# Side-chain edits in a minibinder against a Treponema anti-anti-sigma factor

The target is an anti-anti-sigma factor from Treponema.

Target sequence: MEQLTVTRKEGADYILFELSGAFNAYTAVNIQTKLYETIEKQNVVLDLANVVELDASALGVIMAAHNDAEEYHTKLYLMSLSNEADKAILSTGFKELFRIINSVTEVV

Starting minibinder sequence: EPNLTPEERRRKEREAADFLALYLAARGELEGRFAVRSRRRREAAGGGWSEADERADRASRERYDSLIEKFRARLLSLIAQL

All structures and binding outcomes described here come from computational prediction, not from measurement.

## 1. A21V

With A21V, the binder likely ranks alongside the starting design, which remains the current lead. A21, on the binder's first helix, only grazes target A56, and valine does the same. The larger, branched side chain adds nonpolar surface but makes no new contact with it.

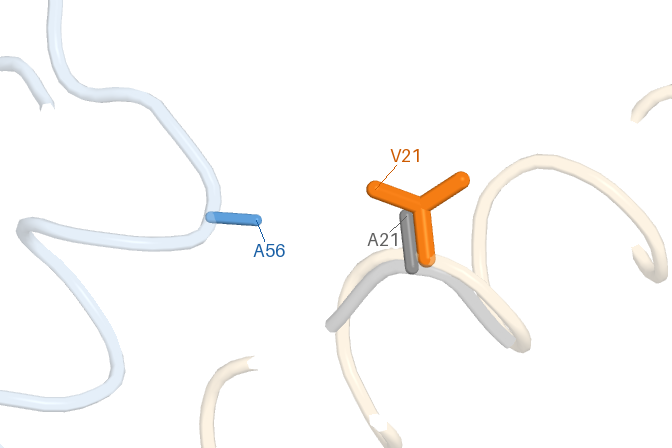
The A21V edit near target A56, with the old side chain in gray, the new one in orange and the target residue in blue. These views use one predicted model apiece and draw its polar contacts as dashes; some don't hold up in repeat predictions, and the text doesn't count them.

## 2. R40H

As for R40H, the binder is predicted to bind about as well as before, and the edit is not kept. R40, on the first helix, forms a salt bridge with target E40, whereas the shorter, mostly uncharged histidine finds no lasting partner. Binder R33 meanwhile gains a contact with target A64. Either the salt bridge contributes little or the new packing offsets its loss.

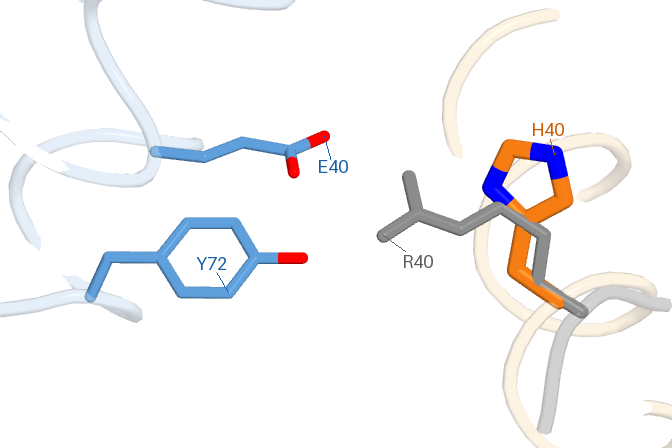
The R40H edit, shown with target E40 and Y72.

## 3. A25P

Carrying A25P, the binder is expected to attach to the target about as firmly as the current lead. Both alanine and proline rest against target A56 from the first helix. Elsewhere, binder L30, R33 and R37 gain packing against target M63, A64 and D68, respectively, while binder R74 loses its hydrogen bond to the backbone of target T92. Proline usually strains a helix, but here the gains and losses appear to balance. The lead keeps A25.

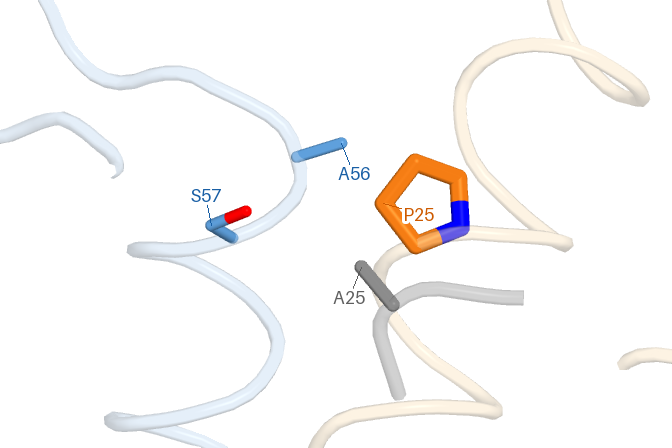
The A25P edit beside target A56 and S57.

## 4. A21P

In the prediction, A21P seems neutral for binding, so the current lead stands. Proline brushes target A56 as lightly as alanine does. With alanine, valine and proline all ranking alike, binder position 21 appears too peripheral for these differences in shape to matter.

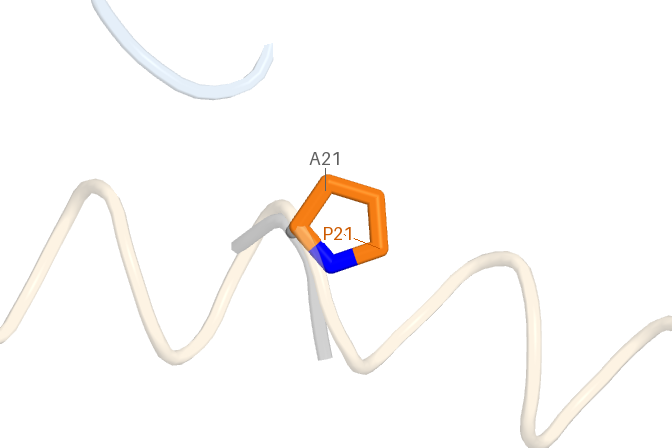
The A21P edit, with no target residue near enough to be drawn.

## 5. F19E

The F19E form of the binder is predicted to grip the target less tightly, and it is set aside. F19, on the first helix, lies against target T92, while glutamate only skims target S91. Binder R74 gains a hydrogen bond to the backbone of target S91 but loses its packing against G93, and the salt bridge from binder R41 to target E71 disappears.

This edit both removes a ring and adds a charge. One plausible cost is the charge, since a carboxylate is hard to accommodate beside a partly nonpolar surface without a positive partner.

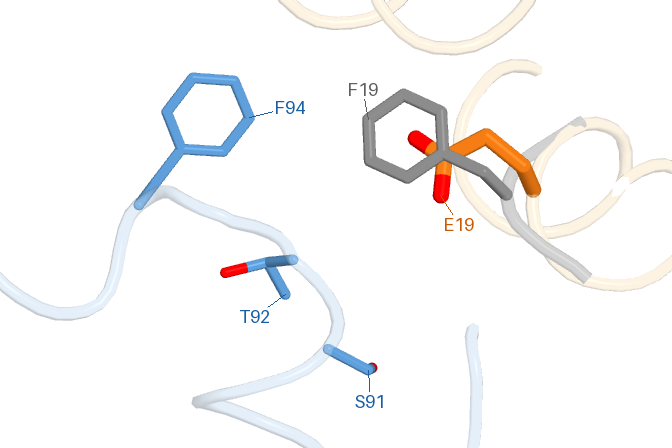
The F19E edit, shown with target S91, T92 and F94.

## 6. F71L

The F71L variant is computed to bind the target more strongly than the current lead, and it becomes the new lead. From the second helix, leucine meets the same target residues as phenylalanine, M63 and F94. Two other contacts lapse, binder L22 with target A56 and binder L67 with target M63. The gain therefore does not come from additional partners. A smaller, more adaptable hydrophobic side chain may fit this nonpolar patch more comfortably, although the contacts alone do not establish that.

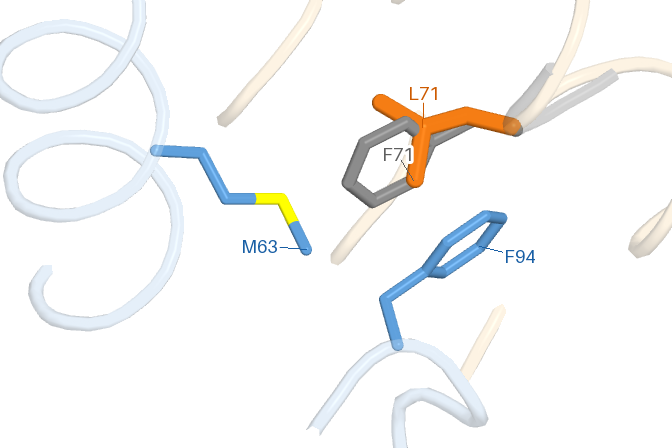
The F71L edit beside target M63 and F94.

## 7. R63N

With R63N, predicted binding is level with that of the current lead, which retains arginine. R63, on the second helix, lies along target E70 and E71 and forms a salt bridge with the latter. Asparagine replaces these contacts with a hydrogen bond to E71, and binder Y64 also settles against that glutamate. A neutral polar contact, together with the added packing, seems able to stand in for the charge pair.

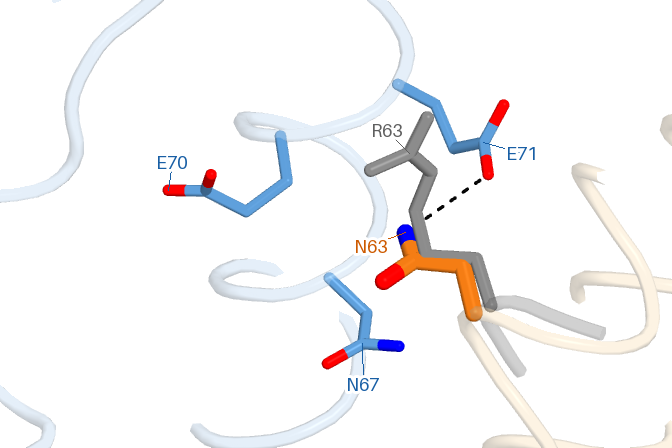
The R63N edit, shown with target N67, E70 and E71.

## 8. E29L

As for E29L, the binder ends up binding worse in the model, and the edit is dropped. E29, on the first helix, does two jobs: it lies over target G60 and V61, and it hydrogen-bonds to target Q32 and Y36. Leucine preserves the packing but has no polar side-chain atoms to accept those bonds. Their loss is the likely cause, which suggests that covering this part of the target is not enough without satisfying its polar groups.

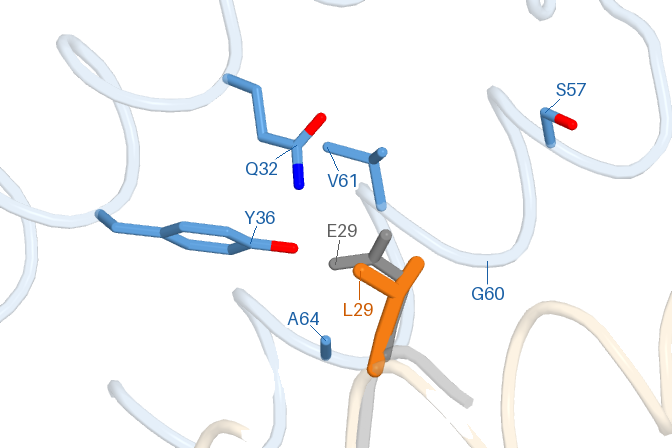
The E29L edit among target Q32, Y36, S57, G60, V61 and A64.

## 9. K70S

Carrying K70S, the binder is expected to attach with much the same firmness, and the lead is unchanged. K70, on the second helix, leans against target F94, and serine maintains that contact. Neither the length nor the positive charge of lysine appears necessary beside this aromatic ring.

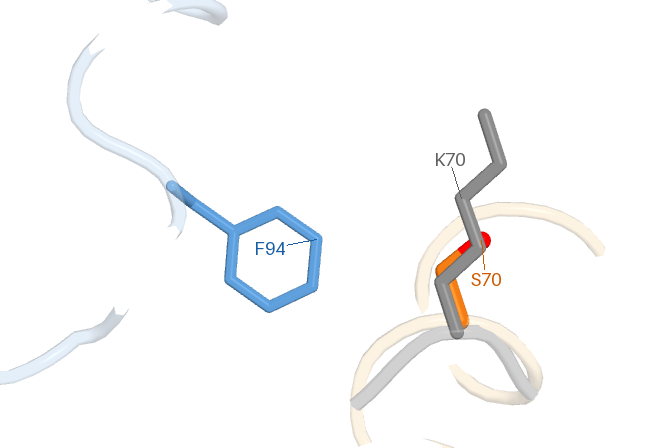
The K70S edit next to target F94.

## 10. R33P

R33P seems to hurt predicted binding severely, and it is rejected. R33, on the first helix, presses against target Y36 and D68 and forms a salt bridge with D68. Proline makes no persistent contact with the target. The losses extend along the helix, as binder R37 gives up its packing and salt bridge with target E71 and binder R40 its salt bridge with target E40. Binder L22 does regain contact with target A56.

Proline removes a long, positive side chain and also lacks the backbone NH that a helix uses for hydrogen bonding. Both may contribute, and this variant cannot separate lost side-chain contacts from a disturbed helix.

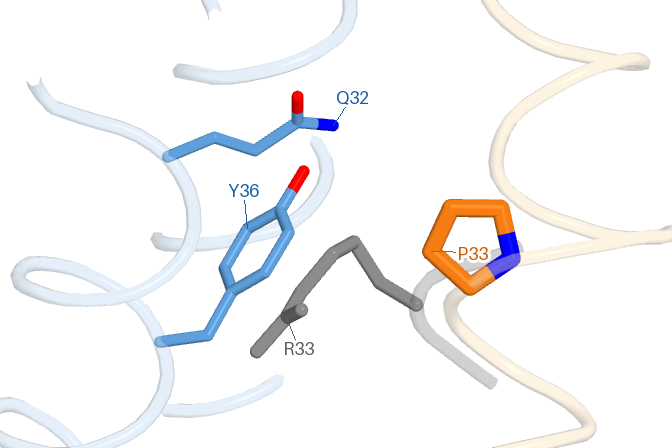
The R33P edit near target Q32 and Y36, with the previous binder superimposed on the new pose.

## 11. R37K

The R37K form is modelled as gripping the target about as tightly as the current lead, and it is not carried forward. R37, on the first helix, contacts target E71 and Y72 and pairs its charge with E71. Lysine lies against target D68 and Y72 and bridges to both D68 and E71.

Elsewhere, binder L22 picks up target A56 and binder R40 hydrogen-bonds to target Y72, while binder L30 leaves target N67 and binder R63 loses its salt bridge to target E71. This acidic surface seems to accept several arrangements of similar value.

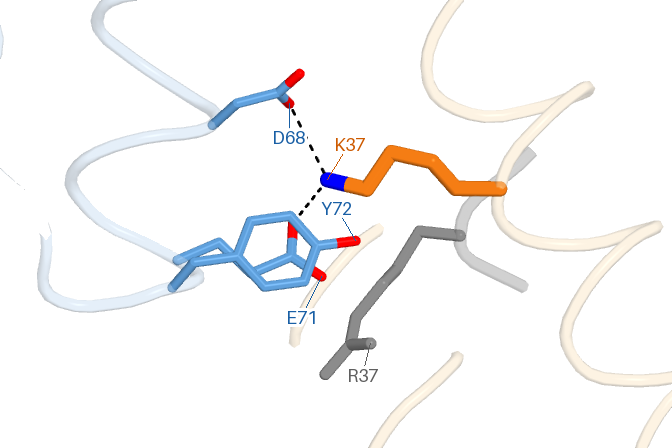
The R37K edit, shown with target D68, E71 and Y72.

## 12. F19A

The F19A variant is predicted to bind more strongly than the current lead, so the edit joins F71L in the new lead. Alanine gives up the contact between F19 and target T92 and makes no stable contact of its own. Binder Y64 also loses its packing against target N67 and its hydrogen bond to target D68.

These losses do not explain the improvement. Read together with F19E, however, the result suggests that the ring is dispensable and that the earlier penalty came from introducing glutamate. The comparison is imperfect, because only the alanine variant also carries F71L.

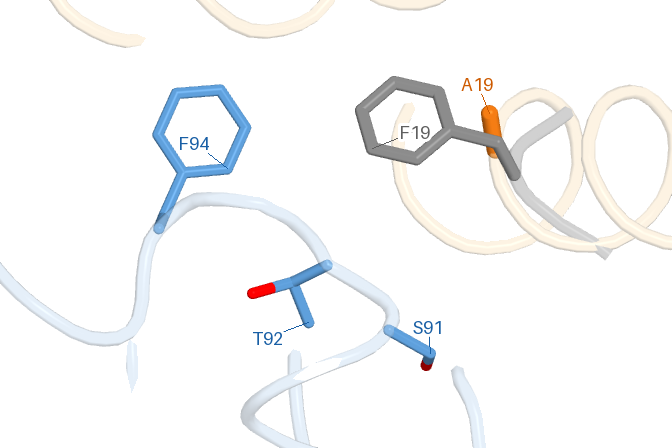
The F19A edit, shown with target S91, T92 and F94.

## 13. E1P

With E1P, the binder likely ranks level with the current lead, which keeps E1. The position lies in a loop at the binder's N-terminus, where neither glutamate nor proline engages the target consistently. An unchanged prediction fits a residue outside the interface.

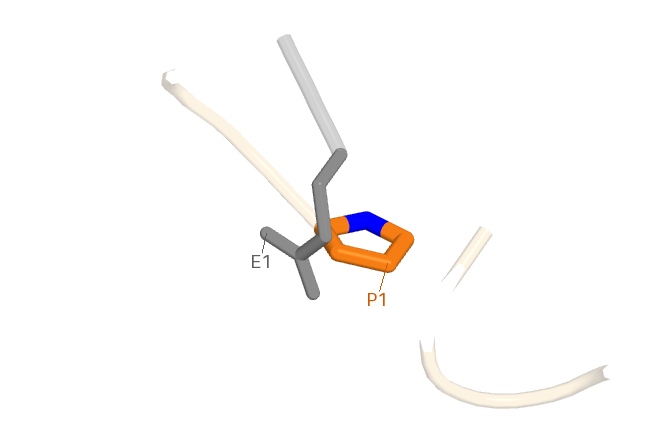
The E1P edit, with no target residue close enough to appear.

## 14. Y64K

As for Y64K, the binder ends up with better predicted binding, and the edit is carried forward with F19A and F71L. In the lead that receives this edit, Y64 on the second helix makes only glancing contact with target N67, and lysine does no more. Direct contacts thus leave the gain unexplained. One possibility is longer-range attraction, since target N67 is followed closely by the acidic D68, E70 and E71, and lysine could complement their charge without forming a salt bridge.

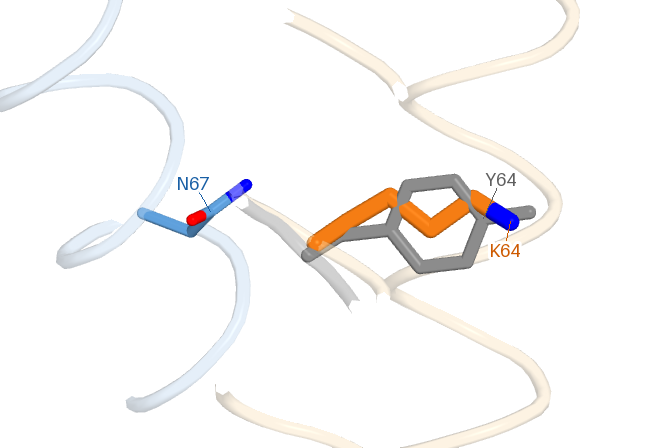
The Y64K edit near target N67.

## 15. L22Y

Carrying L22Y, the binder is expected to hold the target with about equal firmness, and leucine stays. L22, on the first helix, nestles against target L59, M63 and T92. Tyrosine keeps L59 and T92 but not M63, which also loses its contact with binder L71. In exchange, binder A26 meets target M63 and binder L67 meets target N67. The larger ring appears to redistribute the packing without improving it.

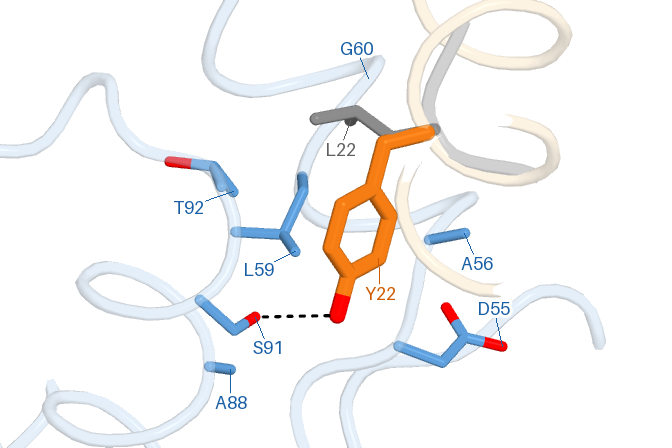
The L22Y edit among target residues including A56, L59, S91 and T92.

## 16. R37H

R37H seems to leave computed binding much as it is, and the edit is not adopted. In the current lead, R37 forms salt bridges with target D68 and E71 and rests against E71 and Y72. Histidine retains that packing and trades the salt bridges for hydrogen bonds to D68 and Y72. A full positive charge is apparently not required at this position.

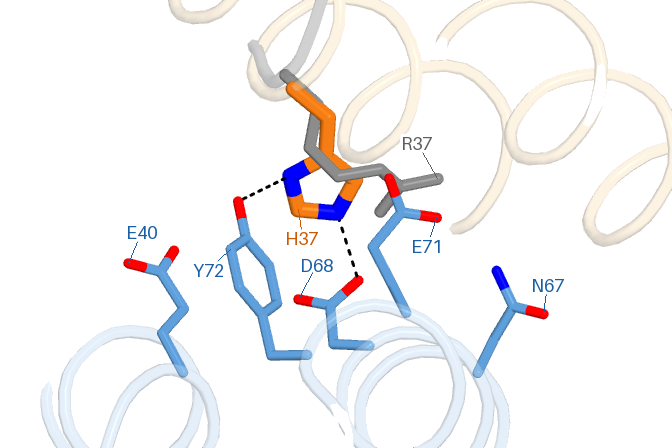
The R37H edit, shown with target E40, N67, D68, E71 and Y72.

## 17. R37A

The R37A form is predicted to grip the target about as tightly as the current lead, which again keeps arginine. Alanine loses the salt bridges to target D68 and E71 and only just reaches E71 and Y72. This is a more telling test than lysine or histidine, because alanine supplies no substitute polar contacts. Binder position 37 seems to add little net binding, perhaps because the cost of stripping water from charged groups offsets their attraction, or because other binder arginines serve the same acidic patch.

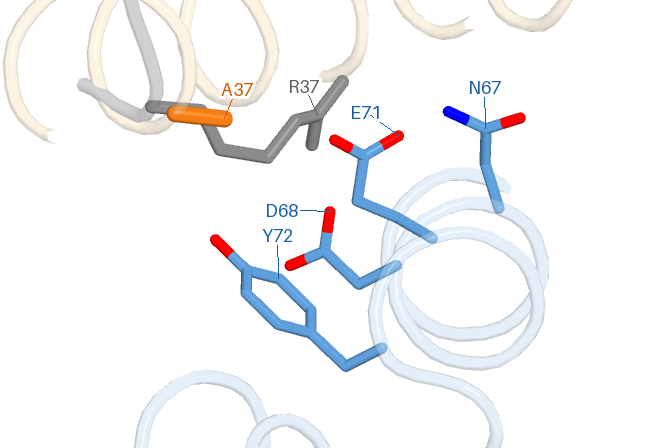
The R37A edit, shown with target N67, D68, E71 and Y72.

## 18. R74M

The R74M variant is computed to bind less strongly than the current lead, and it is discarded. R74, on the second helix, hydrogen-bonds to the backbone of target S91 and T92 and stretches across T92, G93 and F94. Methionine makes only faint contact with those last three residues. Although long and flexible, its side chain cannot donate hydrogen bonds to backbone carbonyls. Those bonds probably both contribute directly and hold arginine in place for close packing.

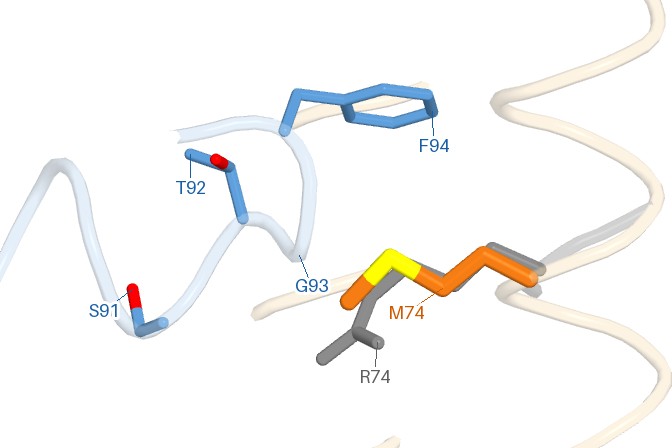
The R74M edit beside target S91, T92, G93 and F94.

## The final design

The best design overall is F19A/Y64K/F71L. It ranks far above the starting design in predicted binding, and its interface is modelled with confidence.

Final sequence: EPNLTPEERRRKEREAADALALYLAARGELEGRFAVRSRRRREAAGGGWSEADERADRASRERKDSLIEKLRARLLSLIAQL

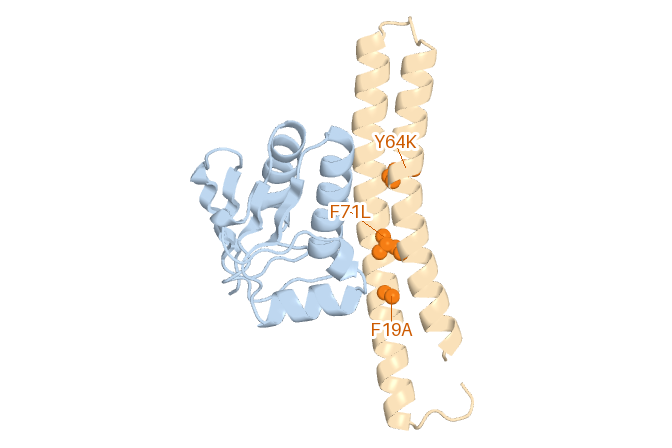
The whole final complex, with the target in pale blue, the binder in pale orange and the side chains of F19A/Y64K/F71L as orange spheres.

## What this target wants from a binder

The predictions favor hydrophobic packing flanked by specific polar contacts. Binder L22 and L71 cover the target patch formed by L59, M63, T92 and F94. Leucine is preferred to phenylalanine at position 71, while position 22 accepts leucine or tyrosine.

Three polar binder residues appear most worth preserving. E29 hydrogen-bonds to target Q32 and Y36, and R74 to the backbone of target S91 and T92. In the final design, R33 lies against target Y36 and pairs with target E40 and D68, although the evidence for its importance rests on a proline edit alone.

The predictions also favor alanine at binder position 19 and lysine at 64, though neither makes substantial contact. Binder positions 1, 21, 25, 37, 40, 63 and 70 tolerate the edits tried one at a time, so a modelled salt bridge does not by itself mark a residue as essential. The changes to avoid in the binder are glutamate at 19, proline at 33, and nonpolar replacements that remove the hydrogen bonds at 29 or 74.